# Minibinder mutations against a Nocardia nuclear transport factor 2 family protein

The target is a nuclear transport factor 2 family protein from Nocardia.

Target sequence: MEVKTTVYELSQYTGIRRAAMVSGVSLRTMCSVAEQRERAEMDSELDEKATRFLRNLEILDFDSMRAMCTDTAVVWHNDGTGDQPIAEKLSRLESLSGQVLSLEYEIVRQFCRPPEVLQQNILRLRLEGGTASEIHSATYFRFDGSLIDRMEEYTYTVPSTGRRSGADSGPGESRP

Starting binder sequence: MMSAKDVLKEILRIMLKEGGEVVANPEFRELAAKRIKEVEDEEEAKELAEKLLAIFFHMANFGTQKVKEVLKELEQ

Backbone model:
Amino acid sequence: MEVKTTVYELSQYTGIRRAAMVSGVSLRTMCSVAEQRERAEMDSELDEKATRFLRNLEILDFDSMRAMCTDTAVVWHNDGTGDQPIAEKLSRLESLSGQVLSLEYEIVRQFCRPPEVLQQNILRLRLEGGTASEIHSATYFRFDGSLIDRMEEYTYTVPSTGRRSGADSGPGESRP
Amino acid sequence: MMSAKDVLKEILRIMLKEGGEVVANPEFRELAAKRIKEVEDEEEAKELAEKLLAIFFHMANFGTQKVKEVLKELEQ
């Protein structure tokens, strides 16, 4: 066995060490860079997963949404009712999905600090009968590894002034 | 025959008492549909059905605040 081949095989196993020695960069410095890259990749991964959860709701893909959550995942709403299983929320949404004409999220901004993501969003919803509504919320996600383990929904009603159609009185603040 | 307002109040009170899971309950949905059919004015019944659907979705996705707000307005 050639000595060069053996060193090469070990460097394949621990490839960072070899590159660091050639460039004059210490192993400790290379380990710090790898840790920073892993954090940046996790930030991007969790940002993408939070966005994808909402995109799956836009297409009413509840199976994909369930697969993005842990078995014990819960959601909390700013309505004083405490935690509930996300699976139950998704089942309720699925039961109403046949009456959805369009469901679109605008993501206004999103911040990630693993394992947490905070997203400000606007849901634009159109239901059978022509009811249209716009719901503003902040949505909090906490991940356990790559899966959603907790969500918190902080919604507020935007006053609906000037609306003329009876069908356009969505769940917002508008009055009939 | 009942008014759309009375039916709406009845349904919203059930939703607050039973909680969010009620909107997925087939028996509750059948009750709501039956009550809507009991509204004398056909156009009011249609408007009620559309409004309830929006409230059901809001409750499923965002919790009970809309139900509480509408019921408070109706009881004033």
């Amino acid at each position: 066995m050639e000595v060069k081949t053996t060193v090469y095989e070990l460097s394949q196993y621990t490839g960072i060490r070899r590159a660091a020695m050639v460039s004059g960069v210490s192993l400790r410095t290379m380990c710090s860079v790898a840790e920073q890259r892993e954090r940046a990749e996790m930030d991007s991964e969790l940002d993408e997963k939070a966005t994808r959860f909402l995109r799956n709701l836009e297409i009413l893909d509840f199976d994909s949404m369930r697969a993005m959550c842990t078995d014990t995942a819960v959601v909390w709403h700013n309505d004083g009712t405490g935690d509930q299983p996300i699976a139950e929320k998704l089942s309720r949404l699925e039961s109403l999905s046949g009456q959805v004409l369009s469901l679109e999220y605008e993501i206004v901004r999103q911040f990630c600090r693993p394992p947490e993501v905070l997203q400000q969003n606007i849901l634009r919803l159109r239901l059978e009968g022509g009811t249209a509504s716009e719901i503003h919320s902040a949505t909090y996600f906490r991940f356990d590894g790559s899966l959603i383990d907790r969500m918190e929904e902080y919604t507020y009603t935007v006053p609906s002034t000037g609306r003329r159609s009876g069908a356009d009185s969505g769940p917002g603040e508008s009055r009939p | 025959m009942m008014s759309a307002k009375d039916v709406l109040k009845e349904i919203l009170r059930i939703m607050l008492k039973e909680g969010g899971e009620v909107v997925a309950n087939p028996e509750f949905r059948e009750l709501a549909a039956k009550r809507i059919k009991e509204v004398e004015d056909e156009e009011e019944a249609k408007e009620l059905a559309e409004k309830l659907l929006a409230i059901f979705f809001h409750m499923a996705n965002f919790g009970t605040q809309k139900v509480k707000e509408v019921l408070k307005e109706l009881e004033q």

Every structure and binding outcome here comes from computation rather than experiment.

## The target helix around Arg92

Against the target, the p.Arg29Asp design is predicted to perform far worse than the running best, here the starting binder. In binder helix 3, Arg29 hydrogen-bonds to the backbone of target Ser95. Aspartate instead forms a salt bridge with target Arg92, but the binder shifts and its Leu53 loses packing against target Gln99 and Leu127. The new charge pair apparently cannot repay that disruption.

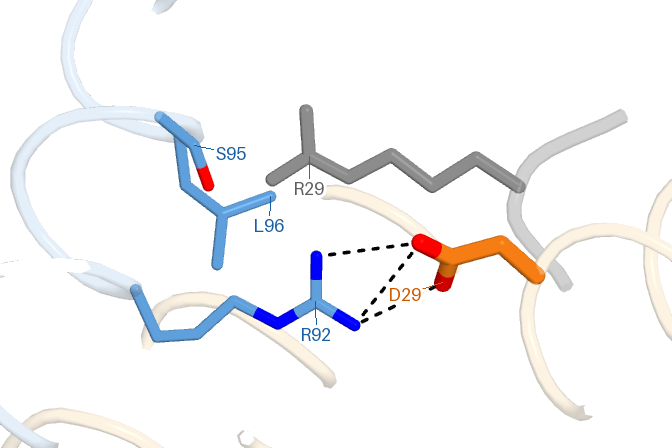
Binder p.Arg29Asp near target Arg92, Ser95 and Leu96, with the old side chain gray, the new one orange and target residues blue. The close-ups each come from a single predicted structure, whose polar contacts are dashed; some don't hold up in repeat predictions, and the text doesn't count them.

The p.Ala60Val design is expected to engage the target less strongly than the running best. Ala60, in binder helix 4, rests against target Arg92 and Leu93. Valine also reaches Leu96, but binder Val23 and Leu53 lose packing, suggesting that extra bulk here unsettles other contacts.

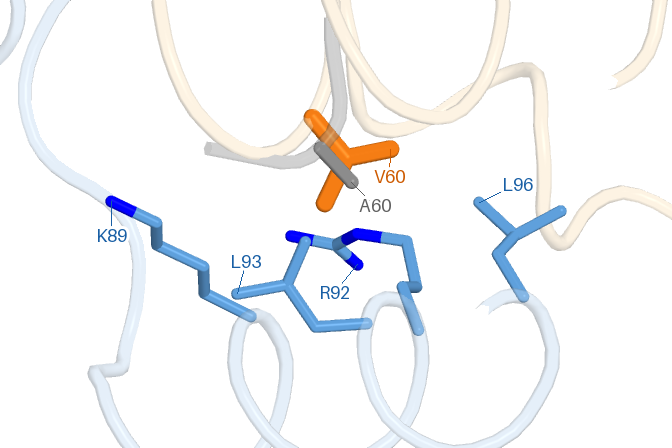
Binder p.Ala60Val with target Lys89, Arg92, Leu93 and Leu96.

## The target strands and the flanking contacts

The p.Ala54Leu design is predicted to be a better binder than the running best. Ala54, in binder helix 4, only grazes target Leu127 and Thr131. Leucine settles against both and against Ser133, probably covering strand surface that a methyl group leaves exposed. Binder His58 also gains contact with target Ile135. This design becomes the running best.

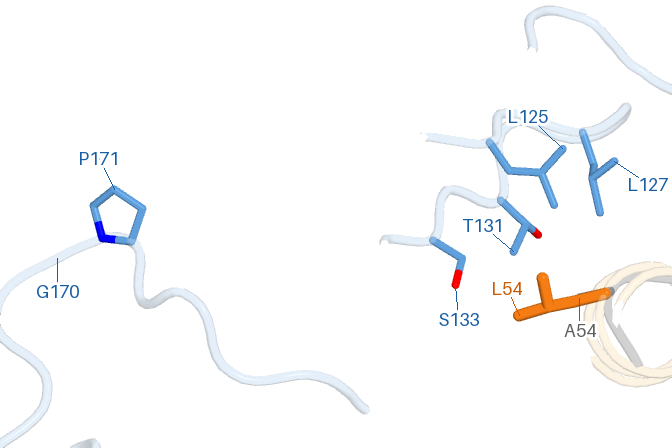
Binder p.Ala54Leu with target Leu125, Leu127, Thr131 and Ser133.

The p.Ala24Leu design performs far worse than the running best in the prediction. Ala24, in binder helix 2, touches target Arg92, and leucine adds Ser91. However, binder Arg29 loses a hydrogen bond to target Gln99, and binder Gln65 loses one to the backbone of target Asn78. These losses may outweigh the local gain.

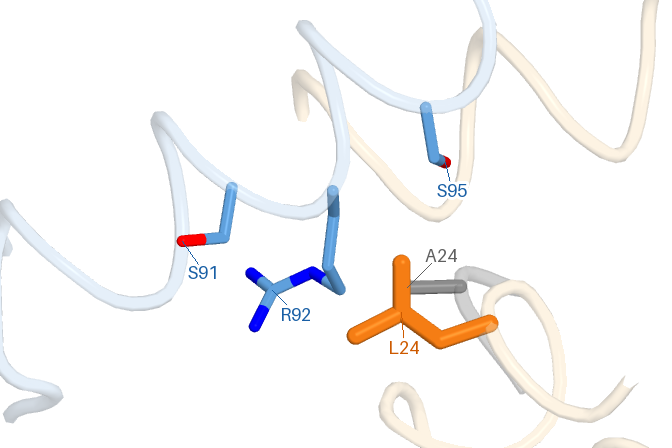
Binder p.Ala24Leu with target Ser91, Arg92 and Ser95.

With p.Leu53Phe and p.Gln65Asp together, modelled engagement is far weaker than for the running best. Originally, binder Leu53 lies against target Gln99 and Leu127, while Gln65, in helix 5, hydrogen-bonds to target Asn78 beside Asp79. The variant cannot be placed reliably. A crowded ring or repulsion from Asp79 could be responsible, but the effects cannot be separated.

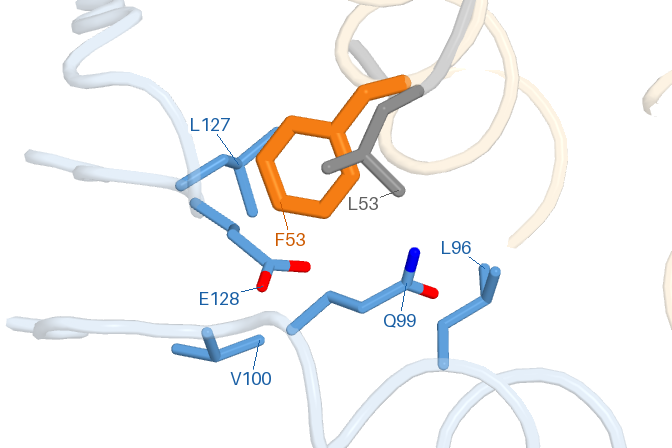
Binder p.Leu53Phe, overlaid on the earlier design's pose, with target Leu96, Gln99, Val100 and Leu127.

The p.Phe62Ile design is predicted to be about as good a binder as the running best, which stays. Phe62, in binder helix 4, contacts target Leu123, Ile135 and Thr155. Isoleucine keeps the latter two, with mixed gains and losses elsewhere. This patch seems to accept a hydrophobic side chain without requiring a ring.

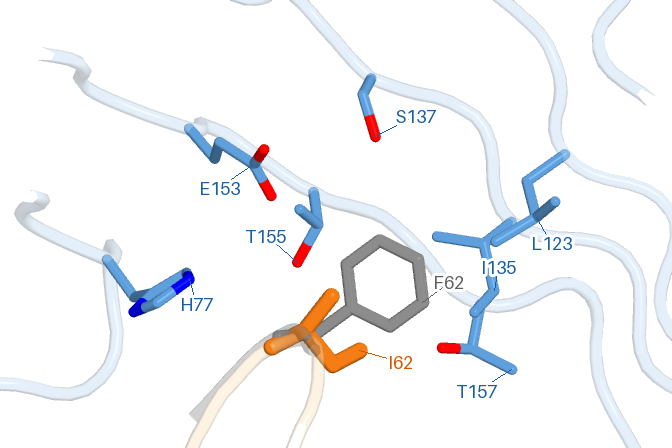
Binder p.Phe62Ile with target Leu123, Ile135 and Thr155.

## The rim at target Glu88, Ser95 and Asp79

The design combining p.Ala24Asp and p.Glu69Leu is expected to perform far worse than the running best. Binder Asp24 keeps alanine's contact with target Arg92 and adds a hydrogen bond to Ser95, while binder Arg29 loses its bond to target Gln99. Position 69, in helix 5, only brushes target Thr157 with either side chain. The contacts do not clearly explain so large a drop.

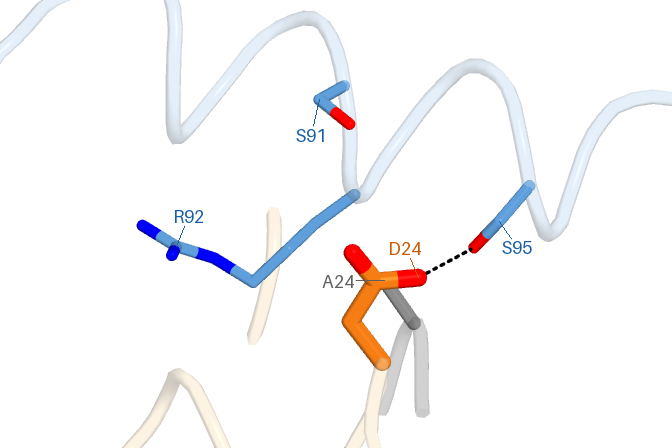
Binder p.Ala24Asp with target Ser91, Arg92 and Ser95.

The p.Glu21Asn design is predicted to engage the target more strongly than the running best. Glu21, in binder helix 2, holds a negative charge close to target Glu88. Neutral asparagine hydrogen-bonds to both Glu88 and Arg92, and the backbone of binder Ala60 gains a bond to Arg92. Replacing repulsion with hydrogen bonding is the likely benefit. The running best now carries Asn21 and Leu54.

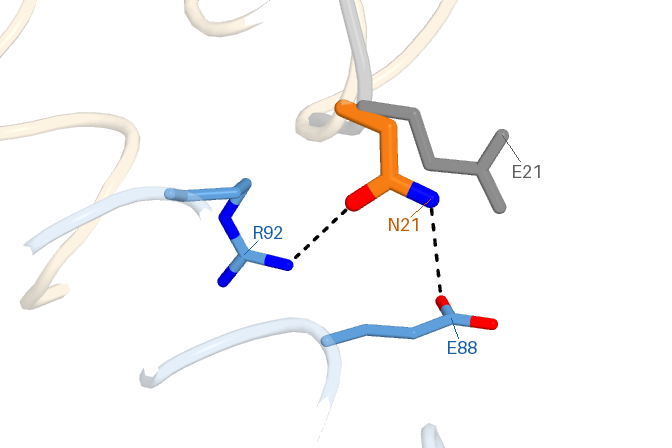
Binder p.Glu21Asn with target Glu88 and Arg92.

The p.Lys68Pro design is a far worse predicted binder than the running best. Lys68, in binder helix 5, hydrogen-bonds to the backbone of target Asp79. With proline, no dependable binding arrangement emerges. Proline cannot donate that bond and may also distort the helix.

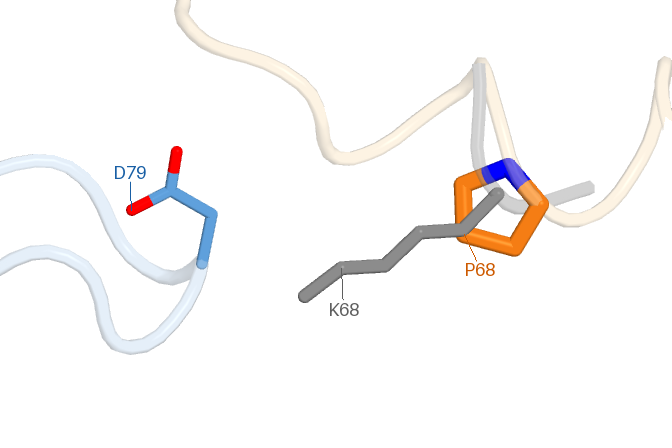
Binder p.Lys68Pro, overlaid on the earlier design's pose, with target Asp79.

## The Leu127 surface and its polar surroundings

With p.Leu54Glu and p.Glu73Arg, computed performance is worse than that of the running best. Binder Leu54 sits against target Leu127 and Thr131, whereas glutamate only skims Leu127 and Ser133. Position 73, in helix 5, makes no lasting target contact either way. Lost hydrophobic packing is a plausible cause, though neither mutation is tested alone.

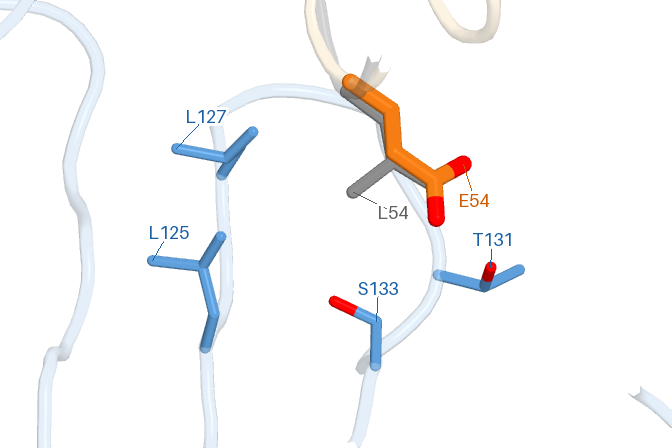
Binder p.Leu54Glu with target Leu125, Leu127, Thr131 and Ser133.

The p.Asn21Tyr design is expected to engage the target far less strongly than the running best. Tyrosine keeps binder Asn21's hydrogen bond to target Glu88 but drops the one to Arg92, and binder Gln65 loses contacts with target Asn78 and Asp79. A compact amide seems better suited to bridging Glu88 and Arg92.

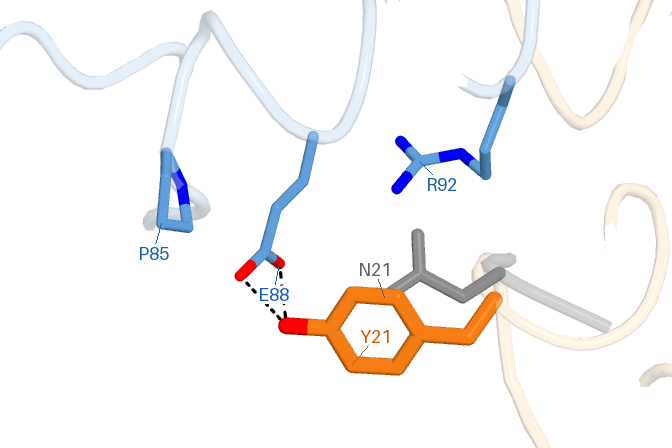
Binder p.Asn21Tyr with target Pro85, Glu88 and Arg92.

The p.Thr64Tyr design is modelled as a far worse binder than the running best. Thr64, in binder helix 5, hydrogen-bonds to target Asp79 through both backbone and side chain. Tyrosine keeps the backbone bond and leans against Asp79 and Thr81. That packing appears a poor substitute for threonine's well-placed hydroxyl.

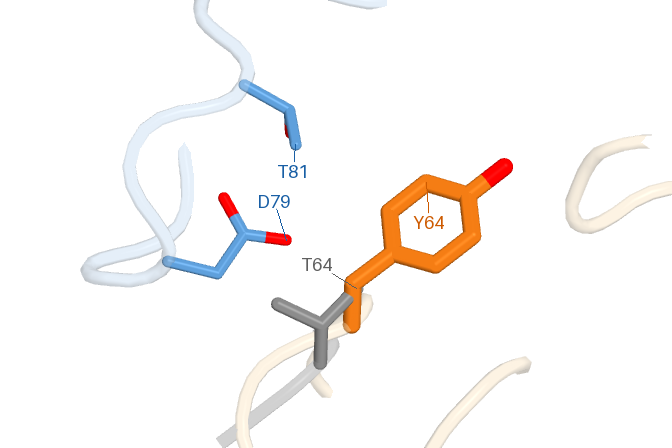
Binder p.Thr64Tyr with target Asp79 and Thr81.

## The Arg92 face and the Ile135 patch

Against the target, the p.Ala60Glu design is predicted to perform far worse than the running best. Binder Ala60 nestles against target Arg92 and Leu93, its backbone hydrogen-bonded to Arg92. The glutamate variant has no trustworthy placement on the target. Together with the valine result, this suggests a tight site, where burying a charge would add a further cost.

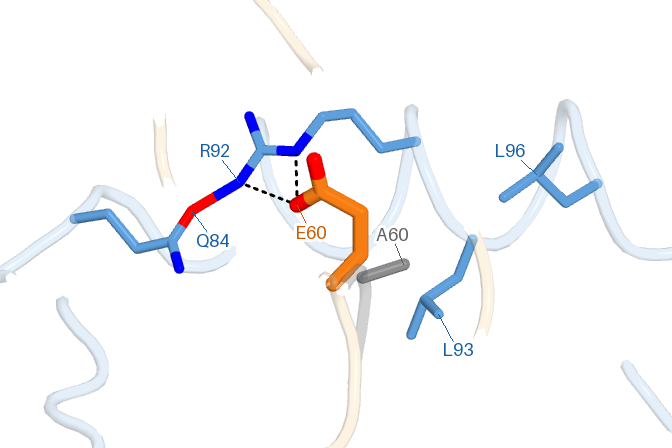
Binder p.Ala60Glu with target Arg92, Leu93 and Leu96.

The design pairing p.Gly20Pro with p.Ala24Met is expected to engage the target more strongly than the running best. In binder helix 2, Gly20 only grazes target Arg92, and Ala24 now makes just glancing contact with Arg92 and Ser95. Proline rests against Arg92, while methionine spans Ser91, Arg92 and Ser95. Flexible methionine may fit where branched leucine fared poorly, but neither mutation can be credited alone. Both join the running best.

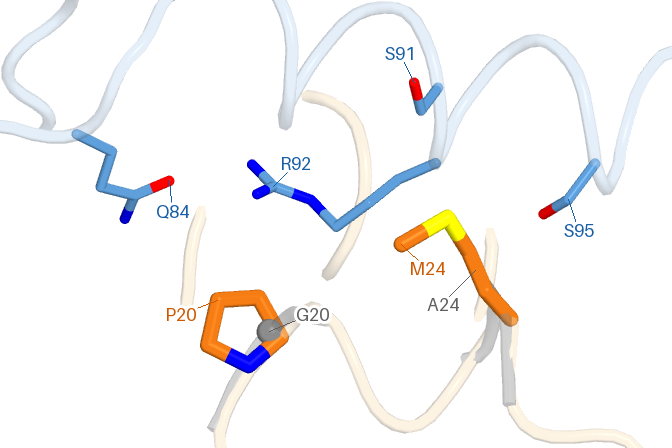
Binder p.Gly20Pro and p.Ala24Met with target Ser91, Arg92 and Ser95.

The design with p.Glu50His and p.Phe62Trp is a worse predicted binder than the running best. In binder helix 4, His50 touches target Gly129 just as glutamate does. Trp62 retains phenylalanine's contacts with target Leu123, Ile135 and Thr155 and adds His77. The contacts leave the decline unexplained, and either mutation could contribute.

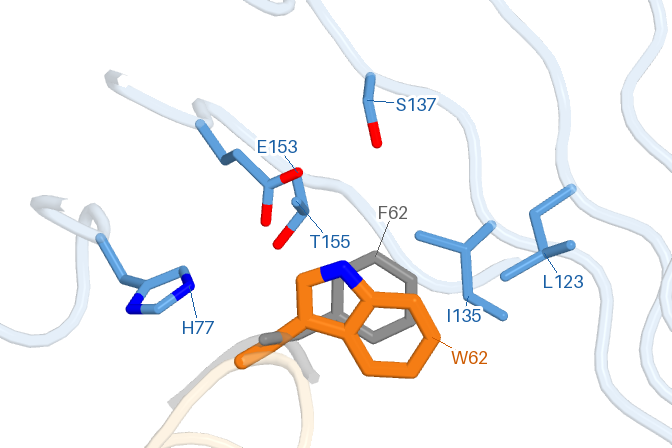
Binder p.Phe62Trp with target His77, Leu123, Ile135 and Thr155.

Introduced alongside Pro20 and Met24, p.Asn21Tyr is predicted to perform far worse than the running best. Binder Asn21's hydrogen bonds to target Glu88 and Arg92 both disappear, leaving tyrosine just brushing Arg92. Binder Met24 also loses contact with target Ser95. Again, the large ring seems unable to replace the bridging amide.

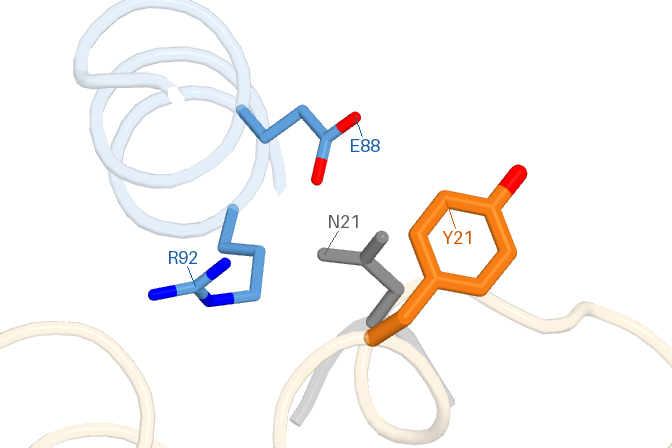
Binder p.Asn21Tyr with target Glu88 and Arg92.

## The whole interface

The best design overall carries p.Gly20Pro, p.Glu21Asn, p.Ala24Met and p.Ala54Leu. Its interface is modelled with confidence, and it is predicted to bind far better than the starting binder.

Final binder sequence: MMSAKDVLKEILRIMLKEGPNVVMNPEFRELAAKRIKEVEDEEEAKELAEKLLLIFFHMANFGTQKVKEVLKELEQ

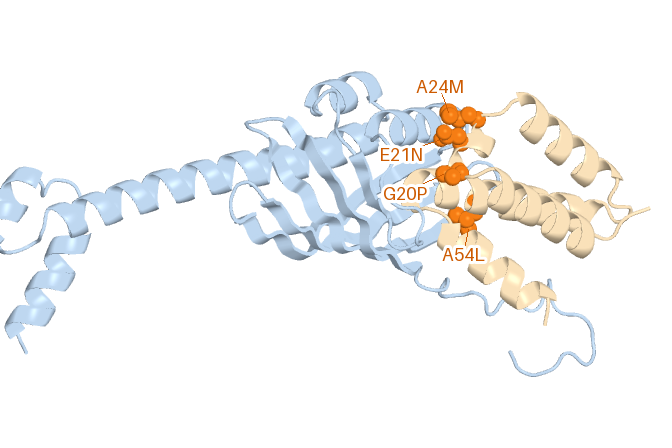
The final complex, with the target pale blue, the binder pale orange and side chains that differ from the start as orange spheres.

The predictions favor a hydrophobic center on binder helix 4. Leu53, Leu54, Phe56 and Phe57 cover a target surface that includes Leu93, Leu96, Leu125 and Leu127, although Phe56 and Phe57 are never varied. Position 60 does best as a small alanine, while position 62 accepts phenylalanine or isoleucine against target Ile135 and Thr155.

At the rim, the predictions favor a compact, neutral amide at binder position 21 between target Glu88 and Arg92, with Pro20 and Met24 together covering Arg92. They also favor keeping binder Arg29 bonded to target Ser95 and Gln99, and Thr64, Gln65 and Lys68 bonded to the target's Asn78–Asp79 loop.

The modelled outcomes argue against acidic residues at binder positions 21, 29 and 60, tyrosine at 21 or 64, leucine at 24, valine at 60 and proline at 68. An added contact tends to help only when the surrounding packing and hydrogen bonds survive.